# Reshaping an antibody interface with a YutD family protein

The target is a YutD family protein from the Terrabacteria group.

Target sequence: MIIVNGKVFELVKEYREAFNEQVFREKYTEALDKYDVIVGDISSNILRLKGFTTKDPTSPNYVKNIPDYINESCNYNCPYFILKRVKNNE

Starting antibody Fv, with each chain numbered sequentially: VH: QVQLTESGPGLVAPSQSLSITCTVSGFSVTDYNLHWVRQPPGKGLEWLVVIELEVMRTYNSALKSRLSISKDNSKSQVFLKMNSLQTDDTAMYYCARSTVLQYWGQGTTLTVSS VL: DIELTQSPATLSVTPGDSVSLSCRASQSVSRKLHWYQQKSHESPRLLIKYASTLESGIPSRFSGSGSGTDFTLSINSVETEDFGMYFCQQSSISRYTFGGGTKLEIK

Predicted complex (target, then binder):
Amino acid sequence: MIIVNGKVFELVKEYREAFNEQVFREKYTEALDKYDVIVGDISSNILRLKGFTTKDPTSPNYVKNIPDYINESCNYNCPYFILKRVKNNE
Amino acid sequence: QVQLTESGPGLVAPSQSLSITCTVSGFSVTDYNLHWVRQPPGKGLEWLVVIELEVMRTYNSALKSRLSISKDNSKSQVFLKMNSLQTDDTAMYYCARSTVLQYWGQGTTLTVSS
Amino acid sequence: DIELTQSPATLSVTPGDSVSLSCRASQSVSRKLHWYQQKSHESPRLLIKYASTLESGIPSRFSGSGSGTDFTLSINSVETEDFGMYFCQQSSISRYTFGGGTKLEIK
Repeated sequence: MIIVNGKVFELVKEYREAFNEQVFREKYTEALDKYDVIVGDISSNILRLKGFTTKDPTSPNYVKNIPDYINESCNYNCPYFILKRVKNNE
Repeated sequence: QVQLTESGPGLVAPSQSLSITCTVSGFSVTDYNLHWVRQPPGKGLEWLVVIELEVMRTYNSALKSRLSISKDNSKSQVFLKMNSLQTDDTAMYYCARSTVLQYWGQGTTLTVSS
Repeated sequence: DIELTQSPATLSVTPGDSVSLSCRASQSVSRKLHWYQQKSHESPRLLIKYASTLESGIPSRFSGSGSGTDFTLSINSVETEDFGMYFCQQSSISRYTFGGGTKLEIK
């Protein structure tokens, strides 16, 4: 369970130990507040964060696009993680 | 209150296909990972498959050619399908929630017999 | 895939004894090793997550230790309700695996 800006996240997937809570907190920006899923990937030792949503199937950020995003950014088996926003009391 | 309940056909003949349903309540199936785990009578636990956020599926490597997982968010249900059943697929089948398997259903028994 | 080897297969004890159950991984799982209890005719129950974190509602007589490849579940002063099966499980990679289990039985 991870808490950032009063939001609670579950780490739903982690590949190759990609998740570092301190680095995640440092990279988190309010631009991500509108998304309920966050994908982080590490390329050249730099964490990038991208927001996705479970709420709108027509969105270019709909969660079904996550595999394509990972394939584009993790071409060489790069570390990545996926966080899902959950209710505060879960 | 988080609950998971498995249901299935009980008895099937060899070579047929299986479909087992996990019905959940107390949470949205889009928010958490859902897993299937089985246990042959008197034996240990065998992890089968996970569906992560409706988009990613990872399968037990020995069984992946026979397994599929899907879900219906409007019915709060997750489905396990298995083809080409053999007698050694006889087991209790459980669904479980989350990245650490914190919540389990009570299981449903599948018997594969002529 | 990551193989988990549990030992011993069976452990016969008297209530009040203290015991340790072993789980060894075929490669490092860091601290992503979890312990479950399963009593006869019941679903598994999570006891310990991430090697050493006690799940809410689990008695403090249970504890876990280890990292990497070698892990231990300890039960201090076994109670009659503790008899049953104990499984370890790794979540280090997406293909989860369980150990073969240790049966804790009354002597």

All structures and binding outcomes here are computational predictions, and none has been measured.

## The loops facing the target's strands

Q: Would swapping the starting design for VH Asn33Ala + VH Val55Tyr improve predicted binding?

A: No, it is a large setback. VH Asn33 in CDR-H1 hydrogen-bonds to the backbone of target Val12, while VH Val55 in CDR-H2 rests against the target's helical Val63 and Lys64. The mutant has no reliable pose, and the start remains the working design.

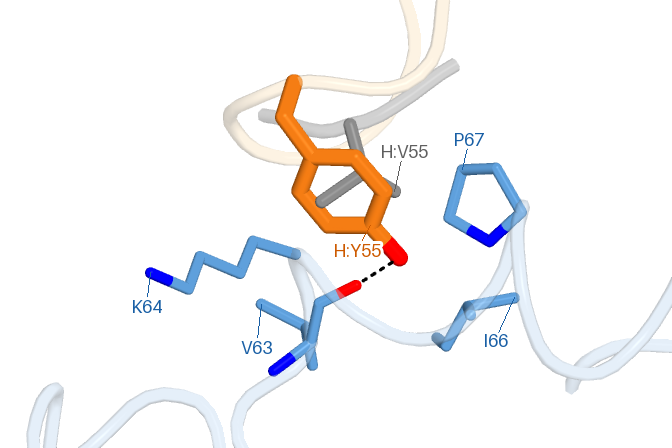
VH Val55Tyr near target Val63 and Lys64, with the old side chain gray, the new one orange and target residues blue. Throughout, dashed lines are the polar contacts of just the one model drawn; the text follows the consensus of the predictions, so the two can differ.

Q: Is VH Glu52Trp + VL Lys32Ser predicted to hold the target as well as before?

A: No, less well. It removes the salt bridges from VH Glu52 to target Lys13 and from VL Lys32 to target Glu14, probably spoiling the charge match along this strand.

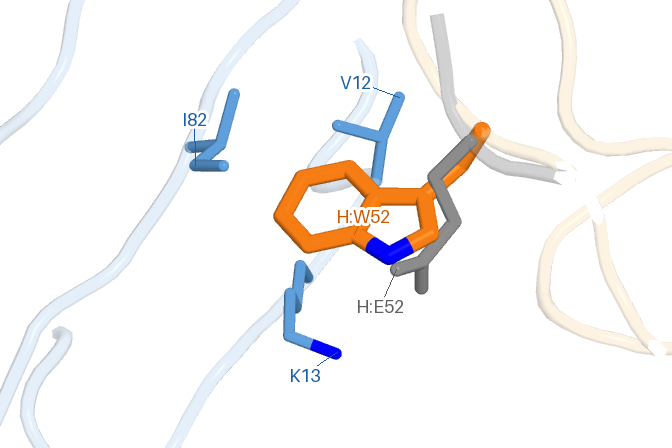
VH Glu52Trp, overlaid on the earlier pose, near target Val12, Lys13 and Ile82.

Q: Should VH Asp31Tyr + VL Lys32Asp be avoided?

A: Yes, predicted binding drops sharply. Tyrosine cannot keep VH Asp31's salt bridge to target Lys84, and aspartate at VL 32 may repel target Glu14.

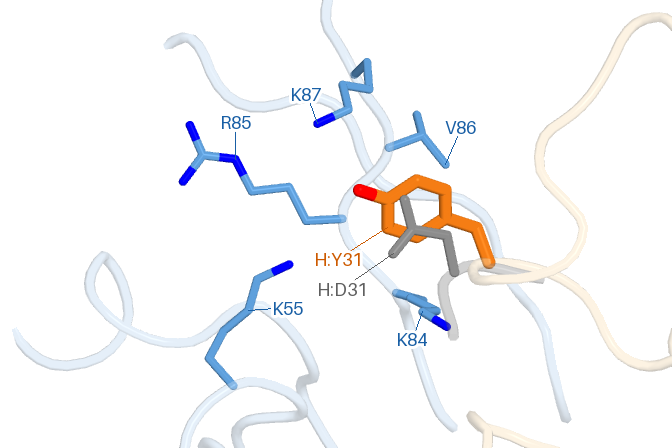
VH Asp31Tyr near target Lys84, Val86 and Lys87.

Q: Is VH Tyr32Leu + VH Ser98Arg predicted to bind better than, worse than or the same as the working design?

A: Much worse. VH Tyr32 lies against target Glu10 and Val86 and hydrogen-bonds to Glu90, and leucine lacks both its ring and its hydroxyl. VH Ser98 in CDR-H3 only grazes target Glu10. Either replacement could be responsible.

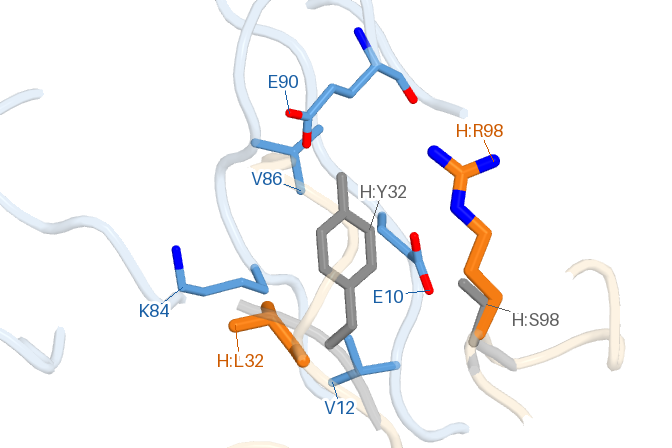
VH Tyr32Leu + VH Ser98Arg, overlaid on the earlier pose, near target Glu10, Val86 and Glu90.

Q: Is modelled binding enhanced by VH Ser98Arg + VL Ser92Lys?

A: No, it is diminished. These serines lightly touch target Glu10 and Glu14, respectively. Positive charges look complementary, but the long side chains may not fit.

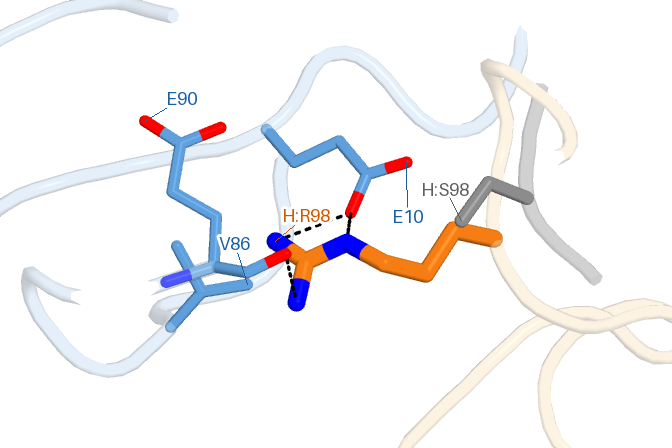
VH Ser98Arg near target Glu10, Val86 and Glu90.

Q: Which way does predicted binding move with VH Glu52Trp alone?

A: Steeply downward. A bulky neutral ring replaces the acid paired with target Lys13, so both lost charge and crowding are plausible causes. The contacts do not explain why the loss is milder alongside VL Lys32Ser.

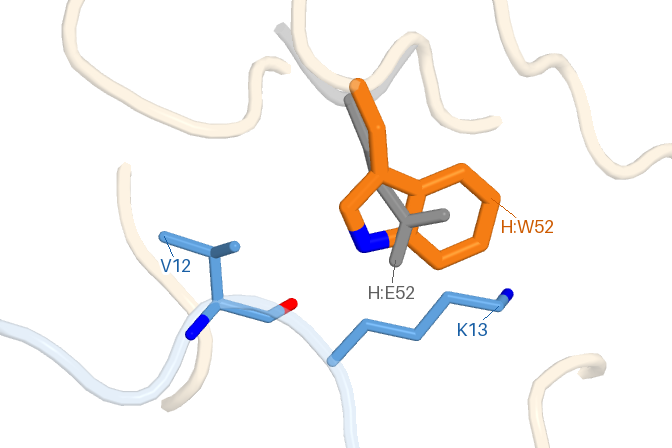
VH Glu52Trp, overlaid on the earlier pose, beside target Val12 and Lys13.

Q: Would adopting VH Asn33Val + VL Ser94Trp improve computed binding?

A: No, it is a major setback. Valine's side chain cannot reproduce the hydrogen bond to target Val12's backbone. In CDR-L3, tryptophan replaces a small hydroxyl bonded to target Lys13 and may crowd it.

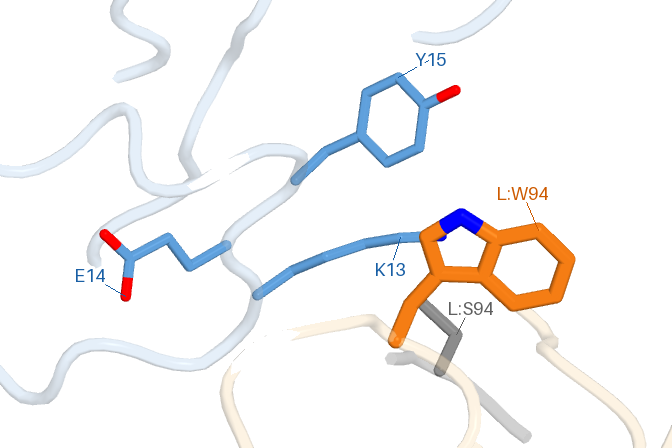
VL Ser94Trp near target Lys13, Glu14 and Tyr15.

Q: Does VH Tyr32Ile + VH Thr99Asn keep the working design's predicted grip?

A: No, it holds less well. Isoleucine removes the ring lying against target Glu10 and Val86. VH Thr99 hydrogen-bonds to target Glu10 and the backbone of Leu11, a geometry that asparagine, though polar, may not match.

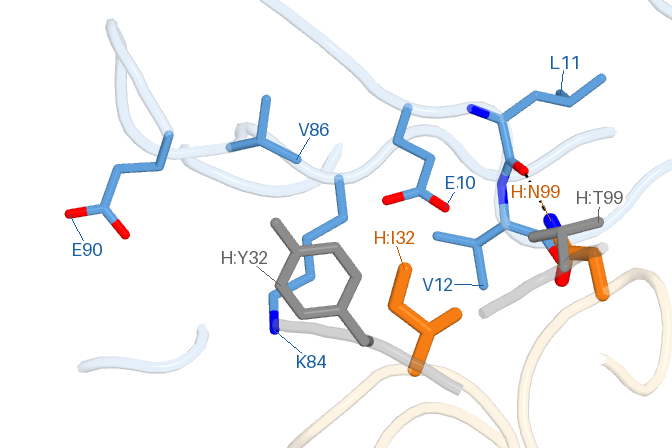
VH Tyr32Ile + VH Thr99Asn near target Glu10, Leu11 and Val86.

Q: Should we steer clear of VL Ser30Arg + VL Lys32Gln?

A: Yes, predicted binding falls a long way. In CDR-L1, VL Ser30 just brushes target Glu17, while VL Lys32 pairs with target Glu14. Every mutant lacking this lysine loses ground, suggesting that its charge matters, though none changes it alone.

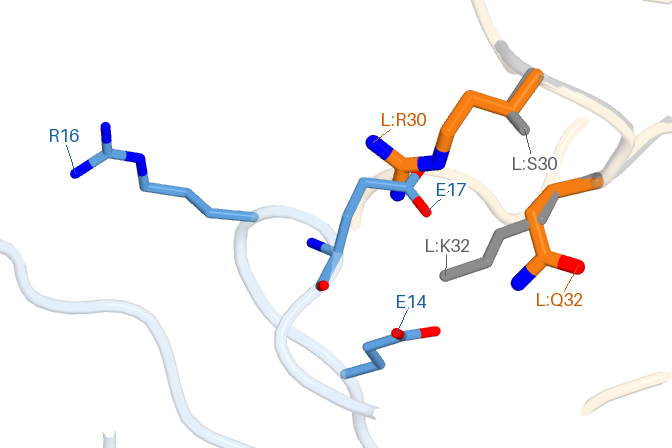
VL Ser30Arg + VL Lys32Gln, overlaid on the earlier pose, near target Glu14, Arg16 and Glu17.

Q: Is predicted binding better, worse or the same with VH Thr30Phe + VH Ser98Met?

A: Far worse. VH Thr30 scarcely reaches target Thr54 and Lys84, and VH Ser98 skims target Glu10. Both replacements add bulk, so a light contact may not mean there is room to spare.

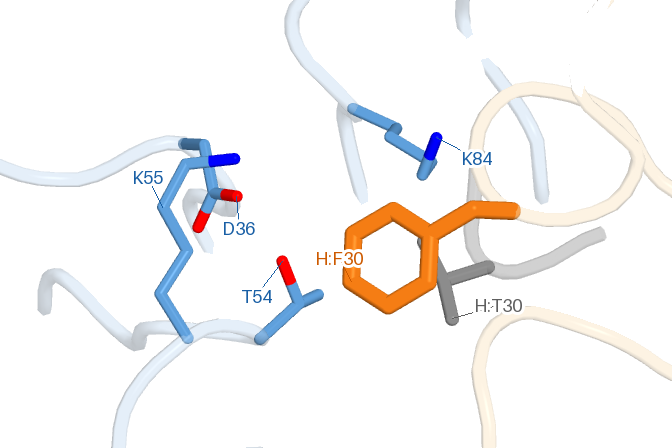
VH Thr30Phe near target Thr54 and Lys84.

## The VH loops, between helix and strands

Q: Does VH Val55Tyr + VH Thr99Leu enhance predicted binding?

A: Yes, and this mutant becomes the working design. VH Tyr55 keeps valine's contacts with target Val63 and Lys64 and adds a hydrogen bond to the Val63 backbone. VH Leu99 trades threonine's hydrogen bonds for nonpolar contact with target Leu11. Elsewhere, VH Asp31 and VL Lys32 gain hydrogen bonds to the target backbone at Lys87 and Glu14, respectively.

Neither replacement can take sole credit. The same tyrosine fares badly when paired with VH Asn33Ala in the starting design, so its company seems to matter.

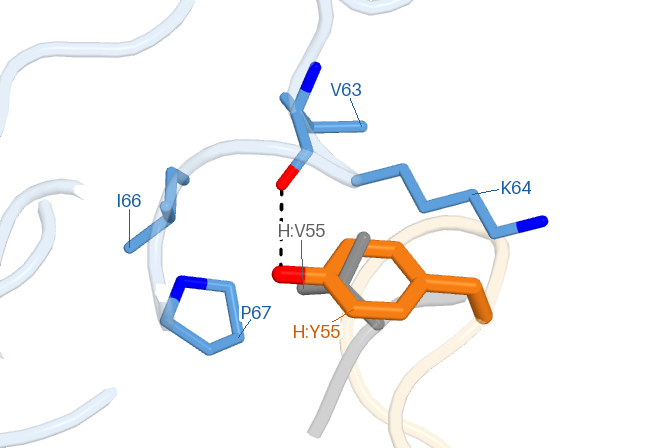
VH Val55Tyr near target Val63, Lys64, Ile66 and Pro67.

Q: In which direction does VH Asp31Ala move modelled binding?

A: Sharply downward. VH Asp31 forms a salt bridge with target Lys84, touches Val86 and bonds to the Lys87 backbone. Losing its polar contacts apparently outweighs any relief from repulsion by nearby target Glu90.

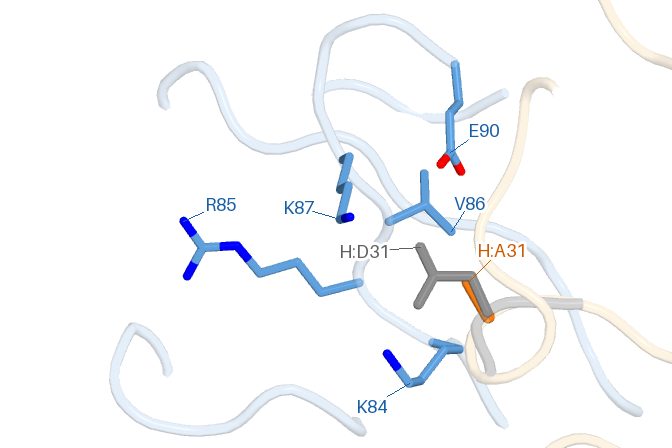
VH Asp31Ala, overlaid on the earlier pose, near target Lys84, Val86, Lys87 and Glu90.

Q: Would switching to VH Asn33Ala + VH Thr58Asp improve predicted binding?

A: Yes, it is an improvement, and both replacements are kept. VH Thr58 in CDR-H2 has no stable target contact, whereas aspartate forms a salt bridge with target Lys13. VH Ala33 gives up the hydrogen bond to target Val12 and now hardly meets it.

Neighbours shift too. VH Glu52 and Leu99 settle against target Lys13, and VH Met56 against target Pro67, while VH Asp31 loses its bond to target Lys87 and VH Leu53 leaves target Lys84. The new salt bridge plausibly pays for the losses, but it is not tested alone.

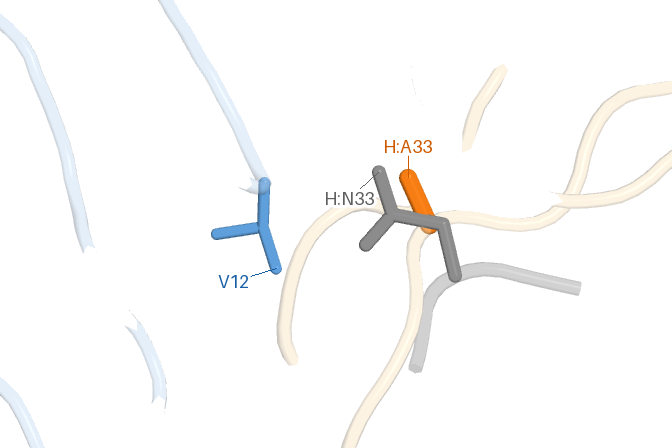
VH Asn33Ala beside target Val12.

Q: With VH Asp58 in place, is VH Glu52Trp predicted to hold on as well as the working design?

A: No, far less well. VH Glu52 both lies against target Lys13 and pairs with its charge. Another acid nearby apparently does not make tryptophan tolerable here.

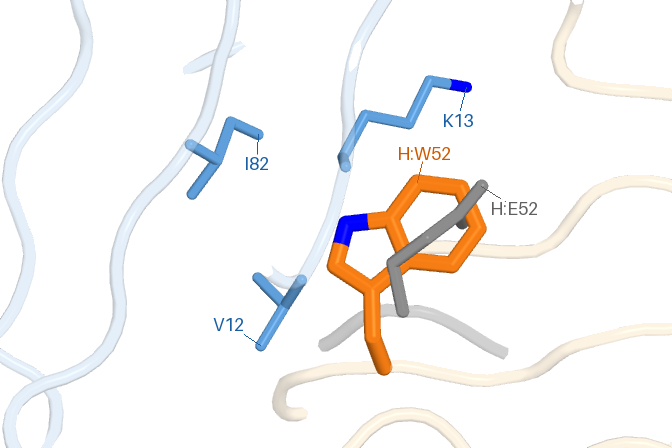
VH Glu52Trp near target Val12, Lys13 and Ile82.

## CDR-L3 and the target's Arg16 loop

Q: Is VL Ser92Tyr better, worse or the same for predicted binding?

A: Far better, and it joins the working design. Serine only grazes target Arg16, whereas tyrosine lies against it and their backbones form a hydrogen bond. An aromatic ring offers arginine a broad surface, which may steady that backbone pairing. VH Glu52, Leu53 and Leu99 also gain contact with target Val12, Lys84 and Glu14, respectively, while VL Ser30 loses its packing against target Glu17.

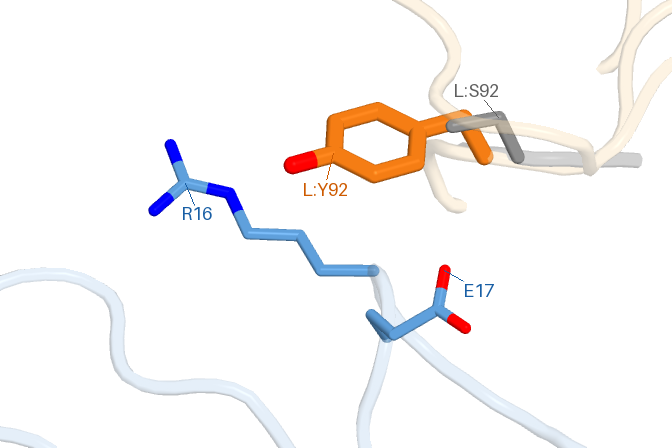
VL Ser92Tyr near target Arg16 and Glu17.

## The VH contacts at the target's helix and Lys84

Q: Is computed binding enhanced by VH Tyr55Glu?

A: No, it is greatly diminished. VH Tyr55 now hydrogen-bonds to target Tyr62 and covers Tyr62, Val63 and Lys64. Glutamate could in principle pair with that lysine, but this patch seems to need nonpolar surface more than charge.

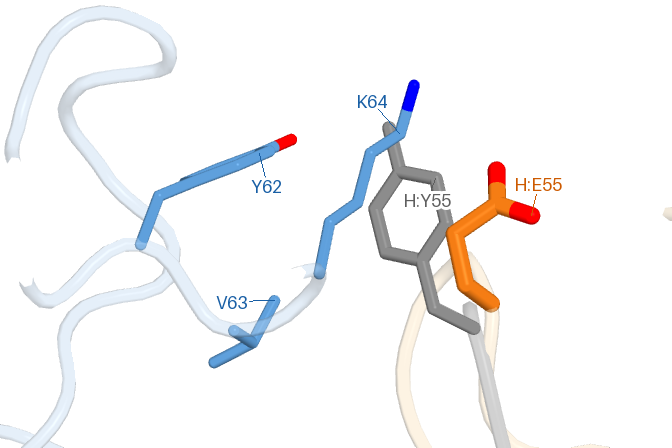
VH Tyr55Glu near target Tyr62, Val63 and Lys64.

Q: Where does predicted binding go with VH Asp31Trp?

A: Far downward. Tryptophan cannot replace the salt bridge to target Lys84. Since small alanine also fares badly, the missing charge is a likelier common cause than size.

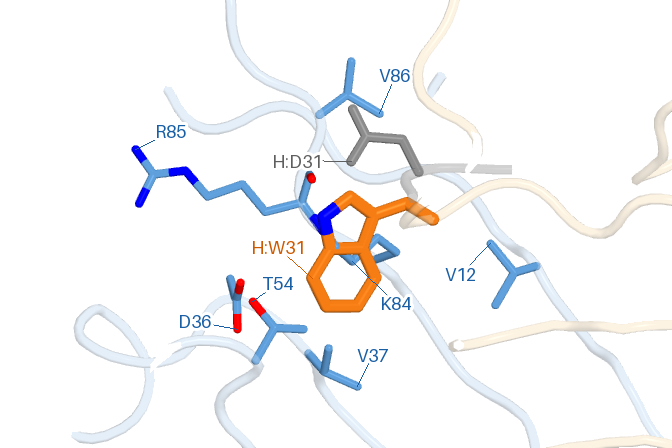
VH Asp31Trp, overlaid on the earlier pose, near target Lys84 and Val86.

## The whole interface

The best design carries VH Asn33Ala + VH Val55Tyr + VH Thr58Asp + VH Thr99Leu + VL Ser92Tyr. It has a confidently modelled interface and is predicted to bind far better than the start.

Final sequence: VH: QVQLTESGPGLVAPSQSLSITCTVSGFSVTDYALHWVRQPPGKGLEWLVVIELEYMRDYNSALKSRLSISKDNSKSQVFLKMNSLQTDDTAMYYCARSLVLQYWGQGTTLTVSS VL: DIELTQSPATLSVTPGDSVSLSCRASQSVSRKLHWYQQKSHESPRLLIKYASTLESGIPSRFSGSGSGTDFTLSINSVETEDFGMYFCQQSYISRYTFGGGTKLEIK

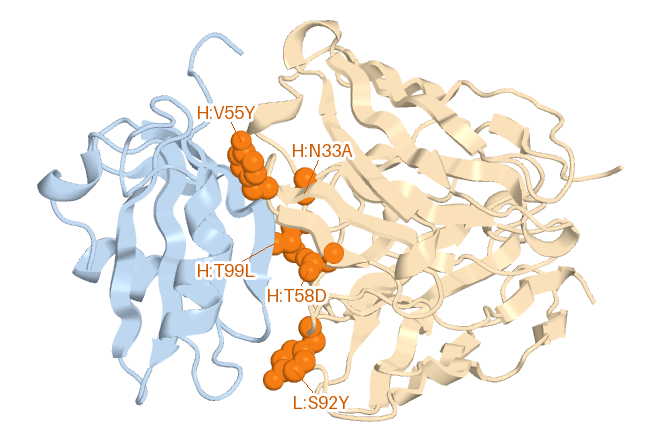
The final complex, with the target pale blue, the binder pale orange and side chains that differ from the start as orange spheres.

The predictions favor matched charges: VH Asp31 for target Lys84, VH Asp58 and Glu52 around target Lys13, and VL Lys32 for target Glu14. They also favor broad side chains at particular sites. The clearest case is VL Tyr92 against target Arg16, followed by VH Tyr55 on target Tyr62 to Lys64. Nonpolar VH Leu99 near target Leu11 and small VH Ala33 fit too, though each enters with a partner.

The predictions argue against tryptophan at VH 52, removing the acid at VH 31 and placing glutamate at VH 55. With less certainty, because the replacements come in pairs, they favor keeping the ring of VH Tyr32, the charge of VL Lys32, and small side chains at VH 30, VH 98 and VL 94.